# Nanobody swaps against a U3 small nucleolar RNA-associated protein 6 homolog

Our target was the U3 small nucleolar RNA-associated protein 6 homolog C-terminal domain-containing protein, from Euteleostomi.

Target sequence: MEMKEKYLDWSYRTGGYKKARKTFTSLHESRPFSKAFFTRMIEIEKEQELPKISNLRDYYERALREFGSTDNELWLSYIREELSPRGNPENCGKIHWRAMKSLEGQCVENFVSQYTLLQTGHI

Starting nanobody, numbered sequentially along its chain: QVQLQESGGGLVQAGGSLRLSCAASGSILDDYLETWYRQAPGKQREWVATMPVDQPDKYASSVEGRFTLSRDNAKNTVYLQMNSLKPEDTAVYYCNLFNEDGSYWGQGTQVTVSS

Computed backbone of the complex, before any changes:
Amino acid sequence: MEMKEKYLDWSYRTGGYKKARKTFTSLHESRPFSKAFFTRMIEIEKEQELPKISNLRDYYERALREFGSTDNELWLSYIREELSPRGNPENCGKIHWRAMKSLEGQCVENFVSQYTLLQTGHI
Amino acid sequence: QVQLQESGGGLVQAGGSLRLSCAASGSILDDYLETWYRQAPGKQREWVATMPVDQPDKYASSVEGRFTLSRDNAKNTVYLQMNSLKPEDTAVYYCNLFNEDGSYWGQGTQVTVSS
């Protein structure tokens, strides 16, 4: 049972963003991880009045270090983040290349299908 | 600058084999992924196979076990060996060299598999 995302969520609810950042930093180097630990911190950052793209990039990079070989949606979410007003679209090509390199073959197929839909405006 | 030339397409009966070639000219940087895509009329381009430098070759589920990548470094050419071809493999096949800074595409080669 992974408790880190619950502790992070509790930290945010009781101490706000500053507490959540401290909790995330204290836990972000100790395995095991769940995807939810990273995705919760991404949600918390995006709830702020002025989310910092540098923080979001750090959270995505840490999550992908753990789950980047199998998690197509995480790669796609990172690309969507760089396409947002706070991101840099020029980074999307780099993320695409890294996803093709990092994902296992079955996961590559799923990623390419979804990336094609993203490029055509379907998702 | 890199230029790509696909060859080896053609008409073949179901169950047959073809070998596609992708010859690259110009300077090839480290960390390129050599990738094949295909596109049938009226359909979206789909991924077929990727040859990473330091990892096992990767294949779409529809072609795994039938298609095999190989490389001849002296000729700067990647091959796609296509065995047990089916009518649904009919498409224009594209070679792609792809890295973090950009990608290069060939013009495509037609593969037609008759039943």

Every structure and outcome here came from computer prediction of the interface, not from measurement.

## 1. L33I

We began in the binder's CDR1 with L33I, and the modelled interface deteriorated sharply. Leu33 had rested against the target's helical residues Trp97, Met100 and Lys101, but the mutant could not be placed reliably. Isoleucine is just as greasy and branches closer to the backbone, so shape probably mattered here.

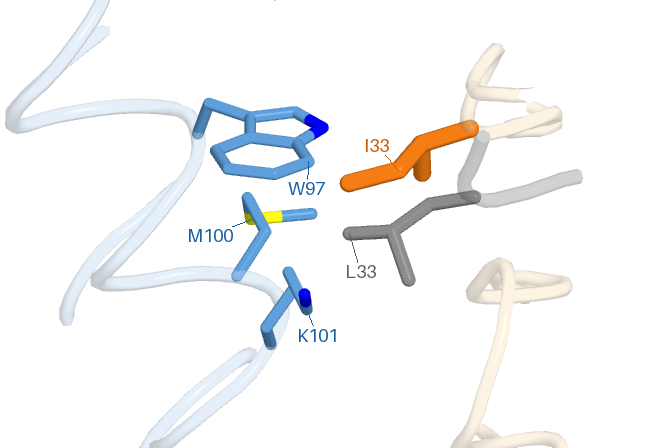
L33I beside target Trp97, Met100 and Lys101, with the old side chain gray, the new one orange and the target's residues blue. These views use one predicted model apiece and draw its polar contacts as dashes; the discussion ignores those that don't recur across predictions.

## 2. D31L, T35Y and F98Q

Together, D31L, T35Y and F98Q were computed to be strongly unfavorable. The backbone of binder Asp31 had hydrogen-bonded to target Trp97, while Thr35 had no lasting contact. In CDR3, Phe98 had covered target His96, Trp97 and Met100. Glutamine may have been too polar for that patch, but with three swaps and no dependable pose, we could not assign blame.

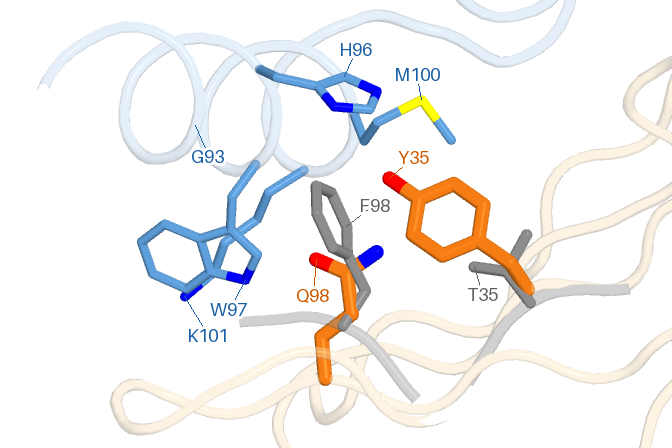
F98Q and T35Y, laid onto the reference pose, near target His96, Trp97 and Met100.

## 3. F98W and E100F

With F98W and E100F in CDR3, predicted affinity was far lower. The binder's Glu100 had lain against target Lys94 and Trp97, adjoining the patch under Phe98. No convincing complex emerged, perhaps because two enlarged side chains crowded the helix.

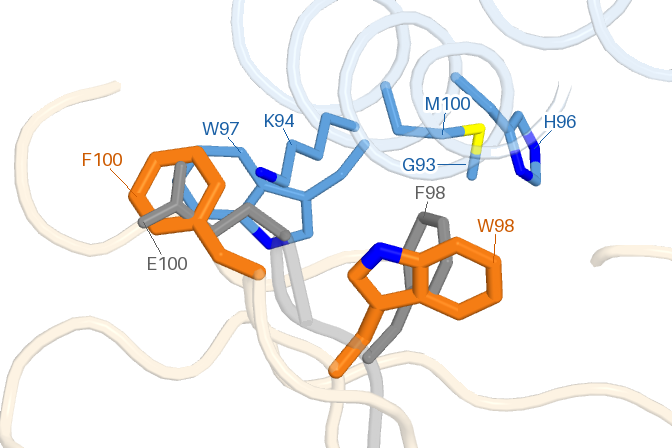
F98W and E100F near target Lys94, His96, Trp97 and Met100.

## 4. L33S and F98Y

Next came L33S with F98Y, and the modelled interface deteriorated badly. Both original binder residues had touched target Trp97 and Met100. Serine offers little packing surface, and tyrosine adds a hydroxyl that needs a partner. Either might explain why the pose became uncertain.

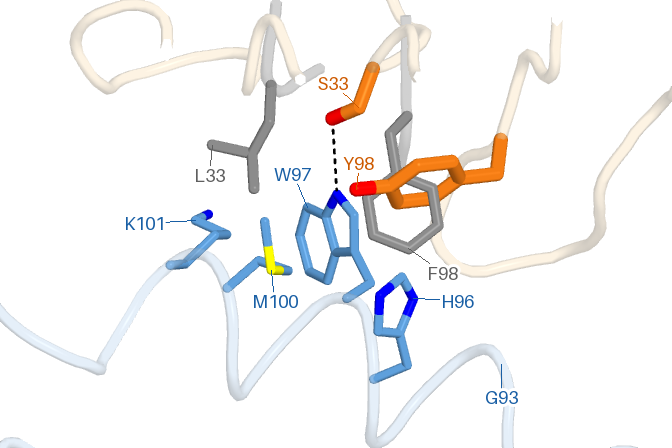
F98Y and L33S near target His96, Trp97, Met100 and Lys101.

## 5. L33P

On its own, L33P was computed to be highly unfavorable. Leucine's fit against target Trp97, Met100 and Lys101 gave way to no trustworthy arrangement. Proline has less reach and restricts the backbone, so it may have both shortened the contact and distorted CDR1.

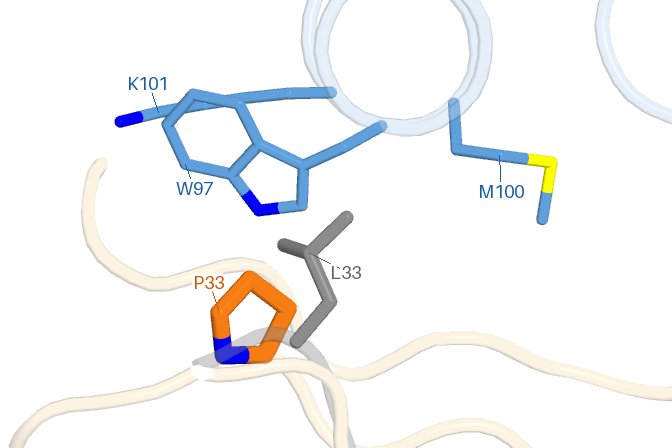
L33P, laid onto the reference pose, beside target Trp97, Met100 and Lys101.

## 6. K58F and E100W

For K58F with E100W, predicted affinity was much lower. Lys58, in the binder's CDR2, had hydrogen-bonded to the backbone of target Met100, Lys101 and Leu103, and touched Gly105. A lysine amine suits the carbonyls exposed where a helix ends, and phenylalanine cannot donate such bonds. That was a plausible cause, although the pose was unresolved and tryptophan had also replaced Glu100.

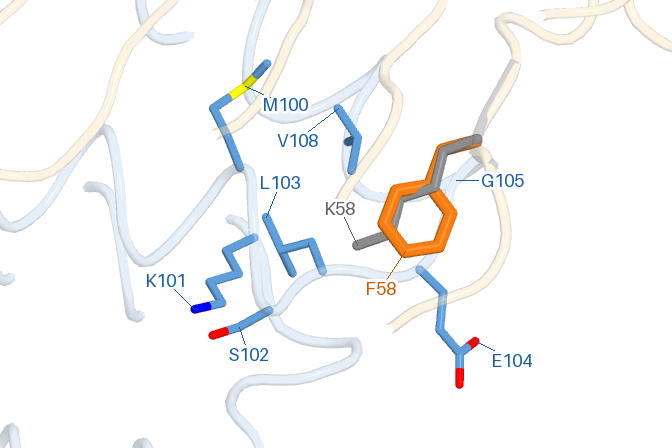
K58F, laid onto the reference pose, near target Met100, Lys101, Leu103 and Gly105.

## 7. F98I

The single swap F98I left predicted affinity about the same. The binder's Ile98 still met target His96 and Trp97, though it no longer reached Met100. Apparently a nonpolar side chain could serve here without an aromatic ring. The starting design remained the reference.

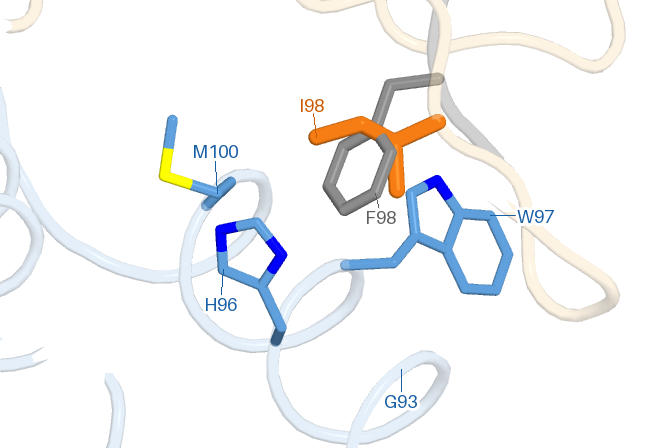
F98I beside target His96, Trp97 and Met100.

## 8. L29P and F98L

When L29P joined F98L, the modelled interface improved, and this mutant became the reference. Binder Leu98 kept all of phenylalanine's partners: target His96, Trp97 and Met100. Position 29 in CDR1 had no persistent contact before or after. Elsewhere, binder Gln44 gained target Leu117, while Glu100 lost target Lys94. Leucine may have fitted better, or proline may have steadied the loop, but neither was tested alone.

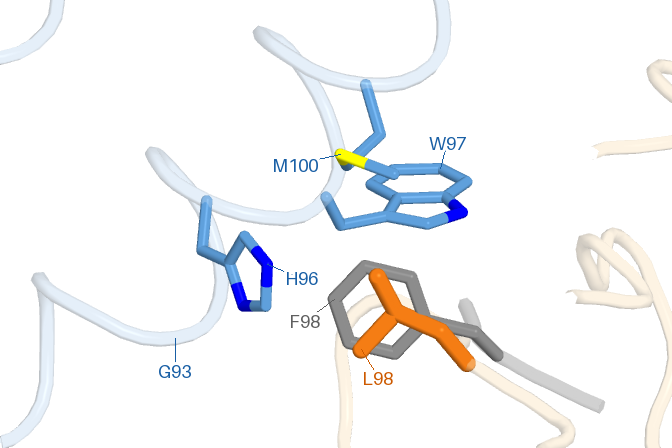
F98L beside target His96, Trp97 and Met100.

## 9. L33N, K58Y and L98P

The combination of L33N, K58Y and L98P was computed to be very unfavorable. It replaced both binder leucines lying on target Trp97 and Met100, along with the lysine that bonded to the target backbone. Any of these losses could have left the complex without a clear pose.

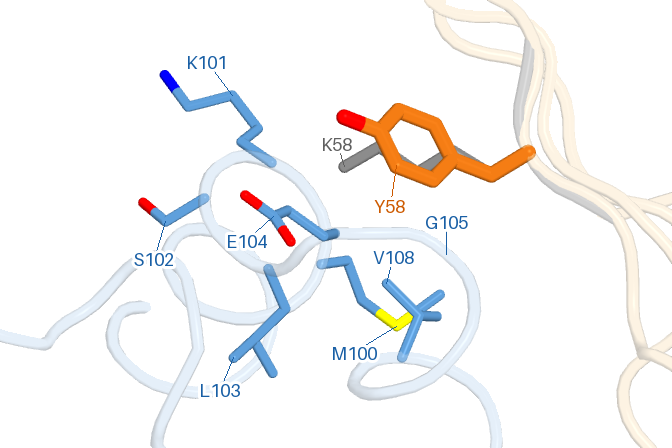
K58Y, laid onto the reference pose, near target Met100, Lys101 and Leu103.

## 10. L33Y, N99W and E100W

After L33Y, N99W and E100W, predicted affinity was far lower. All three binder positions had bordered target Trp97, though Asn99 only grazed it. Three large rings may have been too much around an already bulky tryptophan, but no reliable structure was available to show it.

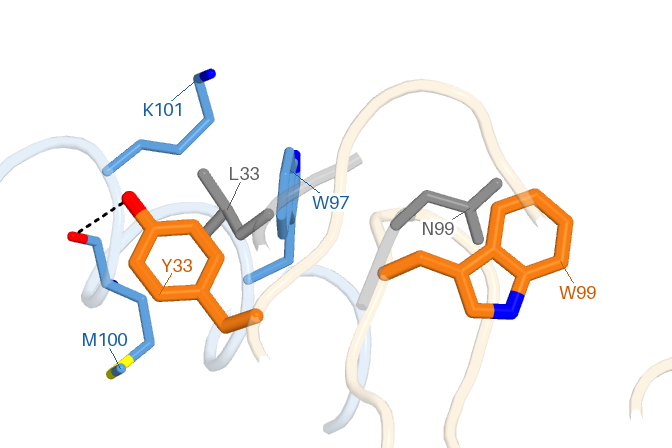
L33Y and N99W near target Trp97, Met100 and Lys101.

## 11. D31A, L33T and N99D

With D31A, L33T and N99D, the modelled interface deteriorated severely. These binder positions had all touched target Trp97, and the mutant found no settled placement. Alanine could in principle keep Asp31's backbone hydrogen bond. Threonine branches early, like the isoleucine of the first mutant, making it a reasonable but unproven suspect.

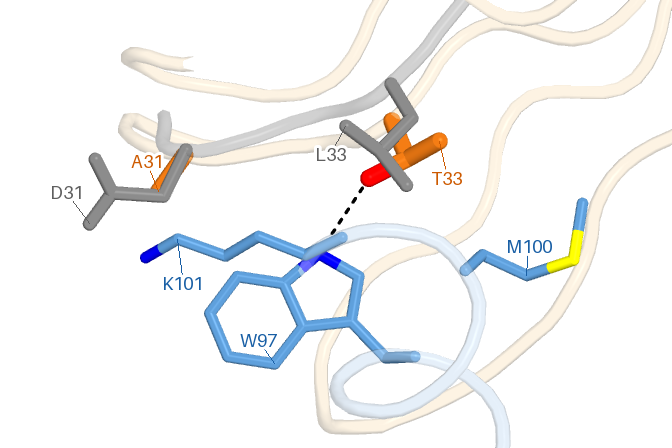
L33T and D31A near target Trp97, Met100 and Lys101.

## 12. L33R and E100T

Pairing L33R with E100T was computed to be strongly unfavorable. Arginine would put a positive charge where binder Leu33 had met target Lys101, and threonine would shorten the side chain lying on target Trp97. Repulsion and lost packing were only guesses, since the pose was uncertain.

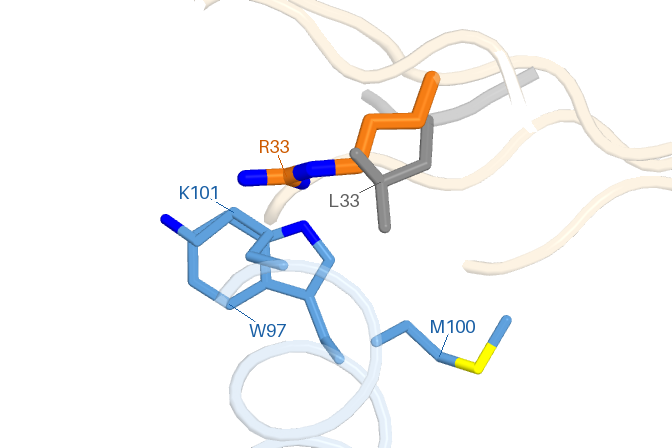
L33R, laid onto the reference pose, beside target Trp97, Met100 and Lys101.

## 13. Q55M, K58W and E100I

For Q55M, K58W and E100I, predicted affinity was much lower. In CDR2, binder Gln55 had hydrogen-bonded to the backbone of target Lys101, as had Lys58. Methionine and tryptophan were unlikely to reproduce that network, and no credible pose remained. The swap beside target Trp97, E100I, may also have contributed.

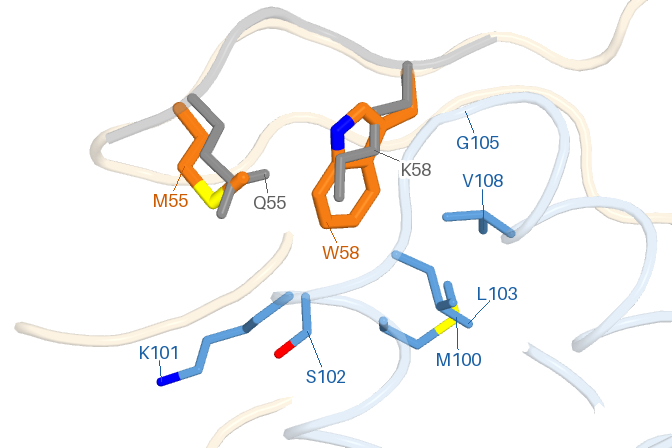
K58W and Q55M, laid onto the reference pose, near target Met100, Lys101 and Leu103.

## 14. L33R, L98Q and E100V

We then saw L33R, L98Q and E100V together, and the modelled interface deteriorated greatly. The two binder leucines on target Trp97 and Met100 became charged or polar, and valine replaced another of Trp97's partners. Losing nonpolar cover might explain the poorly defined complex, though the swaps could not be separated.

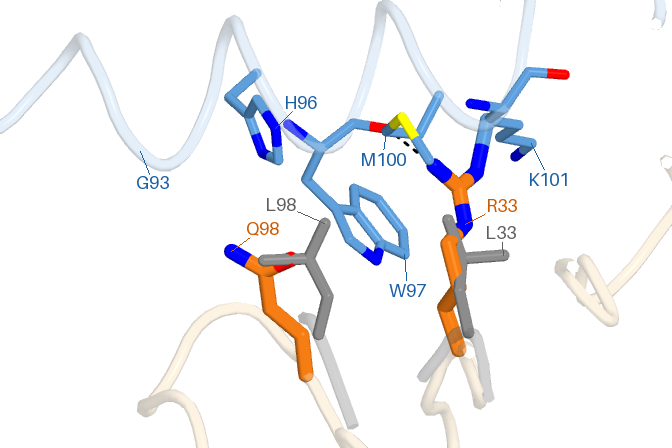
L33R and L98Q near target His96, Trp97, Met100 and Lys101.

## 15. K58S and E100D

The pair K58S and E100D was computed to be unfavorable. This mutant kept a pose, so we could see what went missing. Binder Ser58 lost all of lysine's backbone hydrogen bonds and only brushed target Gly105 and Val108. Binder Asp100 merely skimmed target Lys94 and Trp97. Both replacements were probably too short.

Binder Asp31 gained a salt bridge to target Lys101 but lost its hydrogen bond to Trp97, and binder Gln44 left target Leu117. The new charge pair evidently did not compensate.

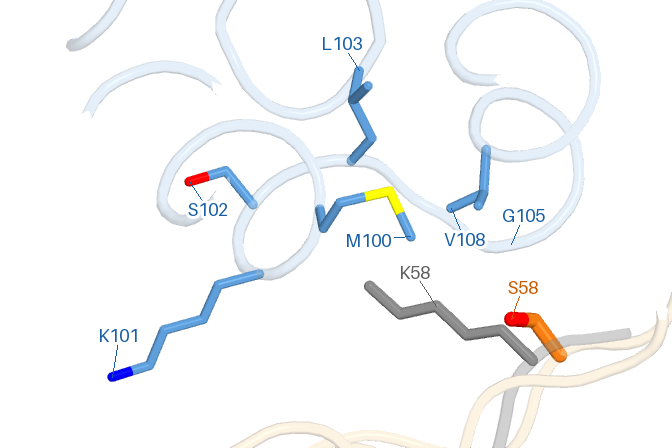
K58S near target Met100, Lys101, Leu103, Gly105 and Val108.

## 16. E100P

With E100P alone, predicted affinity was higher, and the swap entered the reference. Binder Glu100 had been touching only target Trp97. Pro100 kept that contact, rested against target Lys94 too, and formed a backbone-to-backbone hydrogen bond with it. Proline has no amide hydrogen, so its carbonyl would be the acceptor. Its ring may have held CDR3 in a suitable shape while supplying a compact nonpolar surface.

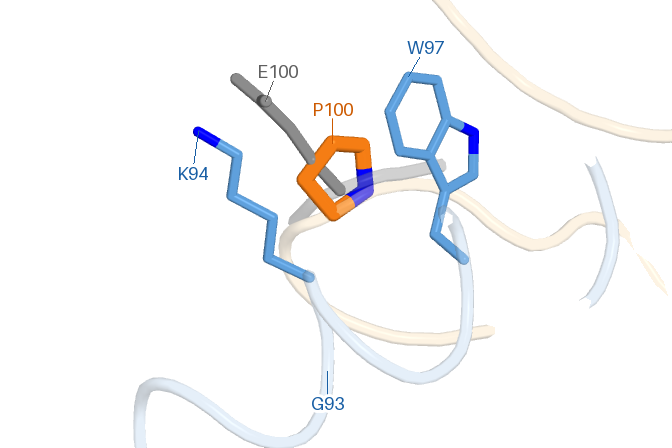
E100P beside target Gly93, Lys94 and Trp97.

## 17. L33H, T50N and L98F

Under L33H, T50N and L98F, the modelled interface deteriorated, and the reference stayed unchanged. Binder His33 nevertheless kept leucine's three partners and added hydrogen bonds to both the backbone and side chain of target Trp97. In CDR2, Asn50 only grazed target Met100, as threonine had, while Phe98 missed that methionine, which Leu98 had reached.

Binder Gln55 traded its hydrogen bond to target Lys101 for packing, and binder Gln44 lost target Ser113 and Leu117. These losses may have outweighed histidine's new bonds.

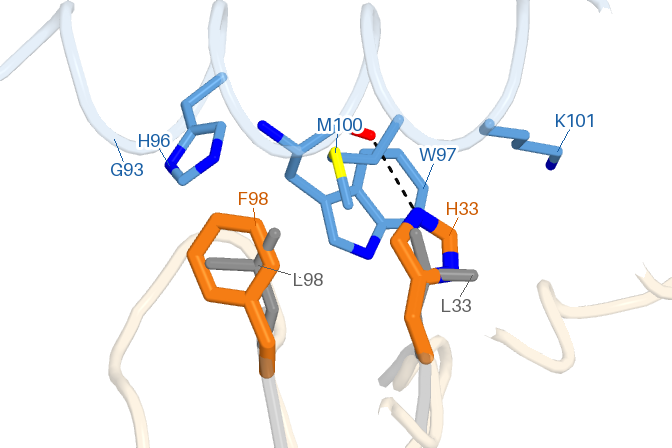
L33H and L98F near target His96, Trp97, Met100 and Lys101.

## 18. L33H, Y59R and L98F

The set L33H, Y59R and L98F was computed to be favorable, and it became the reference. Binder His33 again made both hydrogen bonds to target Trp97 and lay against Trp97 and Lys101. It gave up target Met100, but Phe98 covered that residue, now joined by binder Trp47 and Thr50. Binder Gln55 gained packing on target Lys101, while Gln44 lost its contacts.

Compared with the previous mutant, this one kept Thr50 and carried Arg59 in CDR2, so either difference could have reversed the outcome. Tyr59 had only brushed target Gly105, and arginine had no stable partner, so direct contacts did not explain any benefit from that swap.

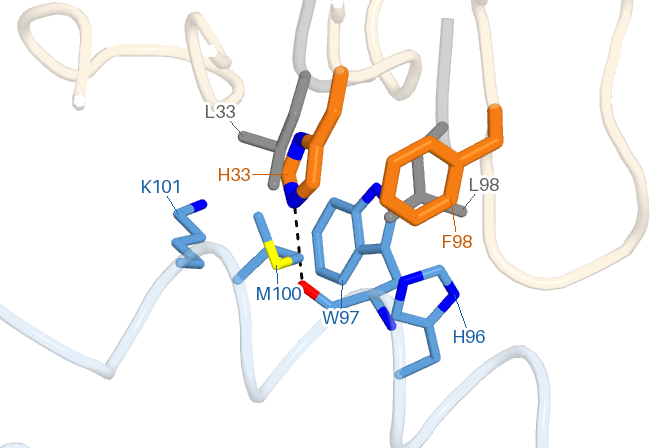
L33H and L98F beside target His96, Trp97, Met100 and Lys101.

## What the predictions favored

The best design overall was mutant 18, carrying L29P, L33H, Y59R and E100P, with Phe98 restored. Its predicted affinity was far higher than the starting design's, although its modelled interface was only moderately confident.

Final sequence: QVQLQESGGGLVQAGGSLRLSCAASGSIPDDYHETWYRQAPGKQREWVATMPVDQPDKRASSVEGRFTLSRDNAKNTVYLQMNSLKPEDTAVYYCNLFNPDGSYWGQGTQVTVSS

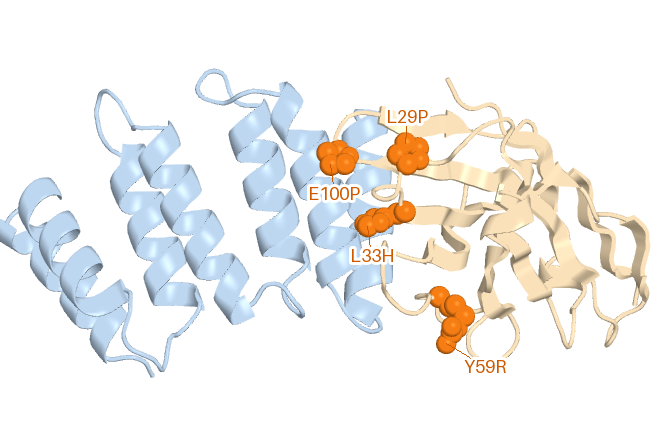
The whole final complex, with the target pale blue, the binder pale orange and side chains that differ from the start as orange spheres.

The predictions favored a binder that surrounded target Trp97 and Met100. At binder position 33, that meant leucine for packing or histidine for packing plus hydrogen bonds. Position 98 suited phenylalanine, leucine or isoleucine. Position 100 did best with proline against target Lys94 and Trp97, though its hydrogen bond was not seen in the final model. The backbone of binder Asp31 added a further bond to Trp97.

At the end of that helix, the models favored long hydrogen-bond donors, binder Gln55 and Lys58, reaching the target backbone. The framework's Trp47 covered target Met100, Val108, Glu109 and Val112, and binder Ser61 bonded to Glu109, though neither position was varied.

The clearest swaps to avoid were isoleucine and proline at binder position 33. Replacing Lys58, putting polar residues at 98, or adding large rings at 98 to 100 also accompanied lower predicted affinity, but always alongside other swaps.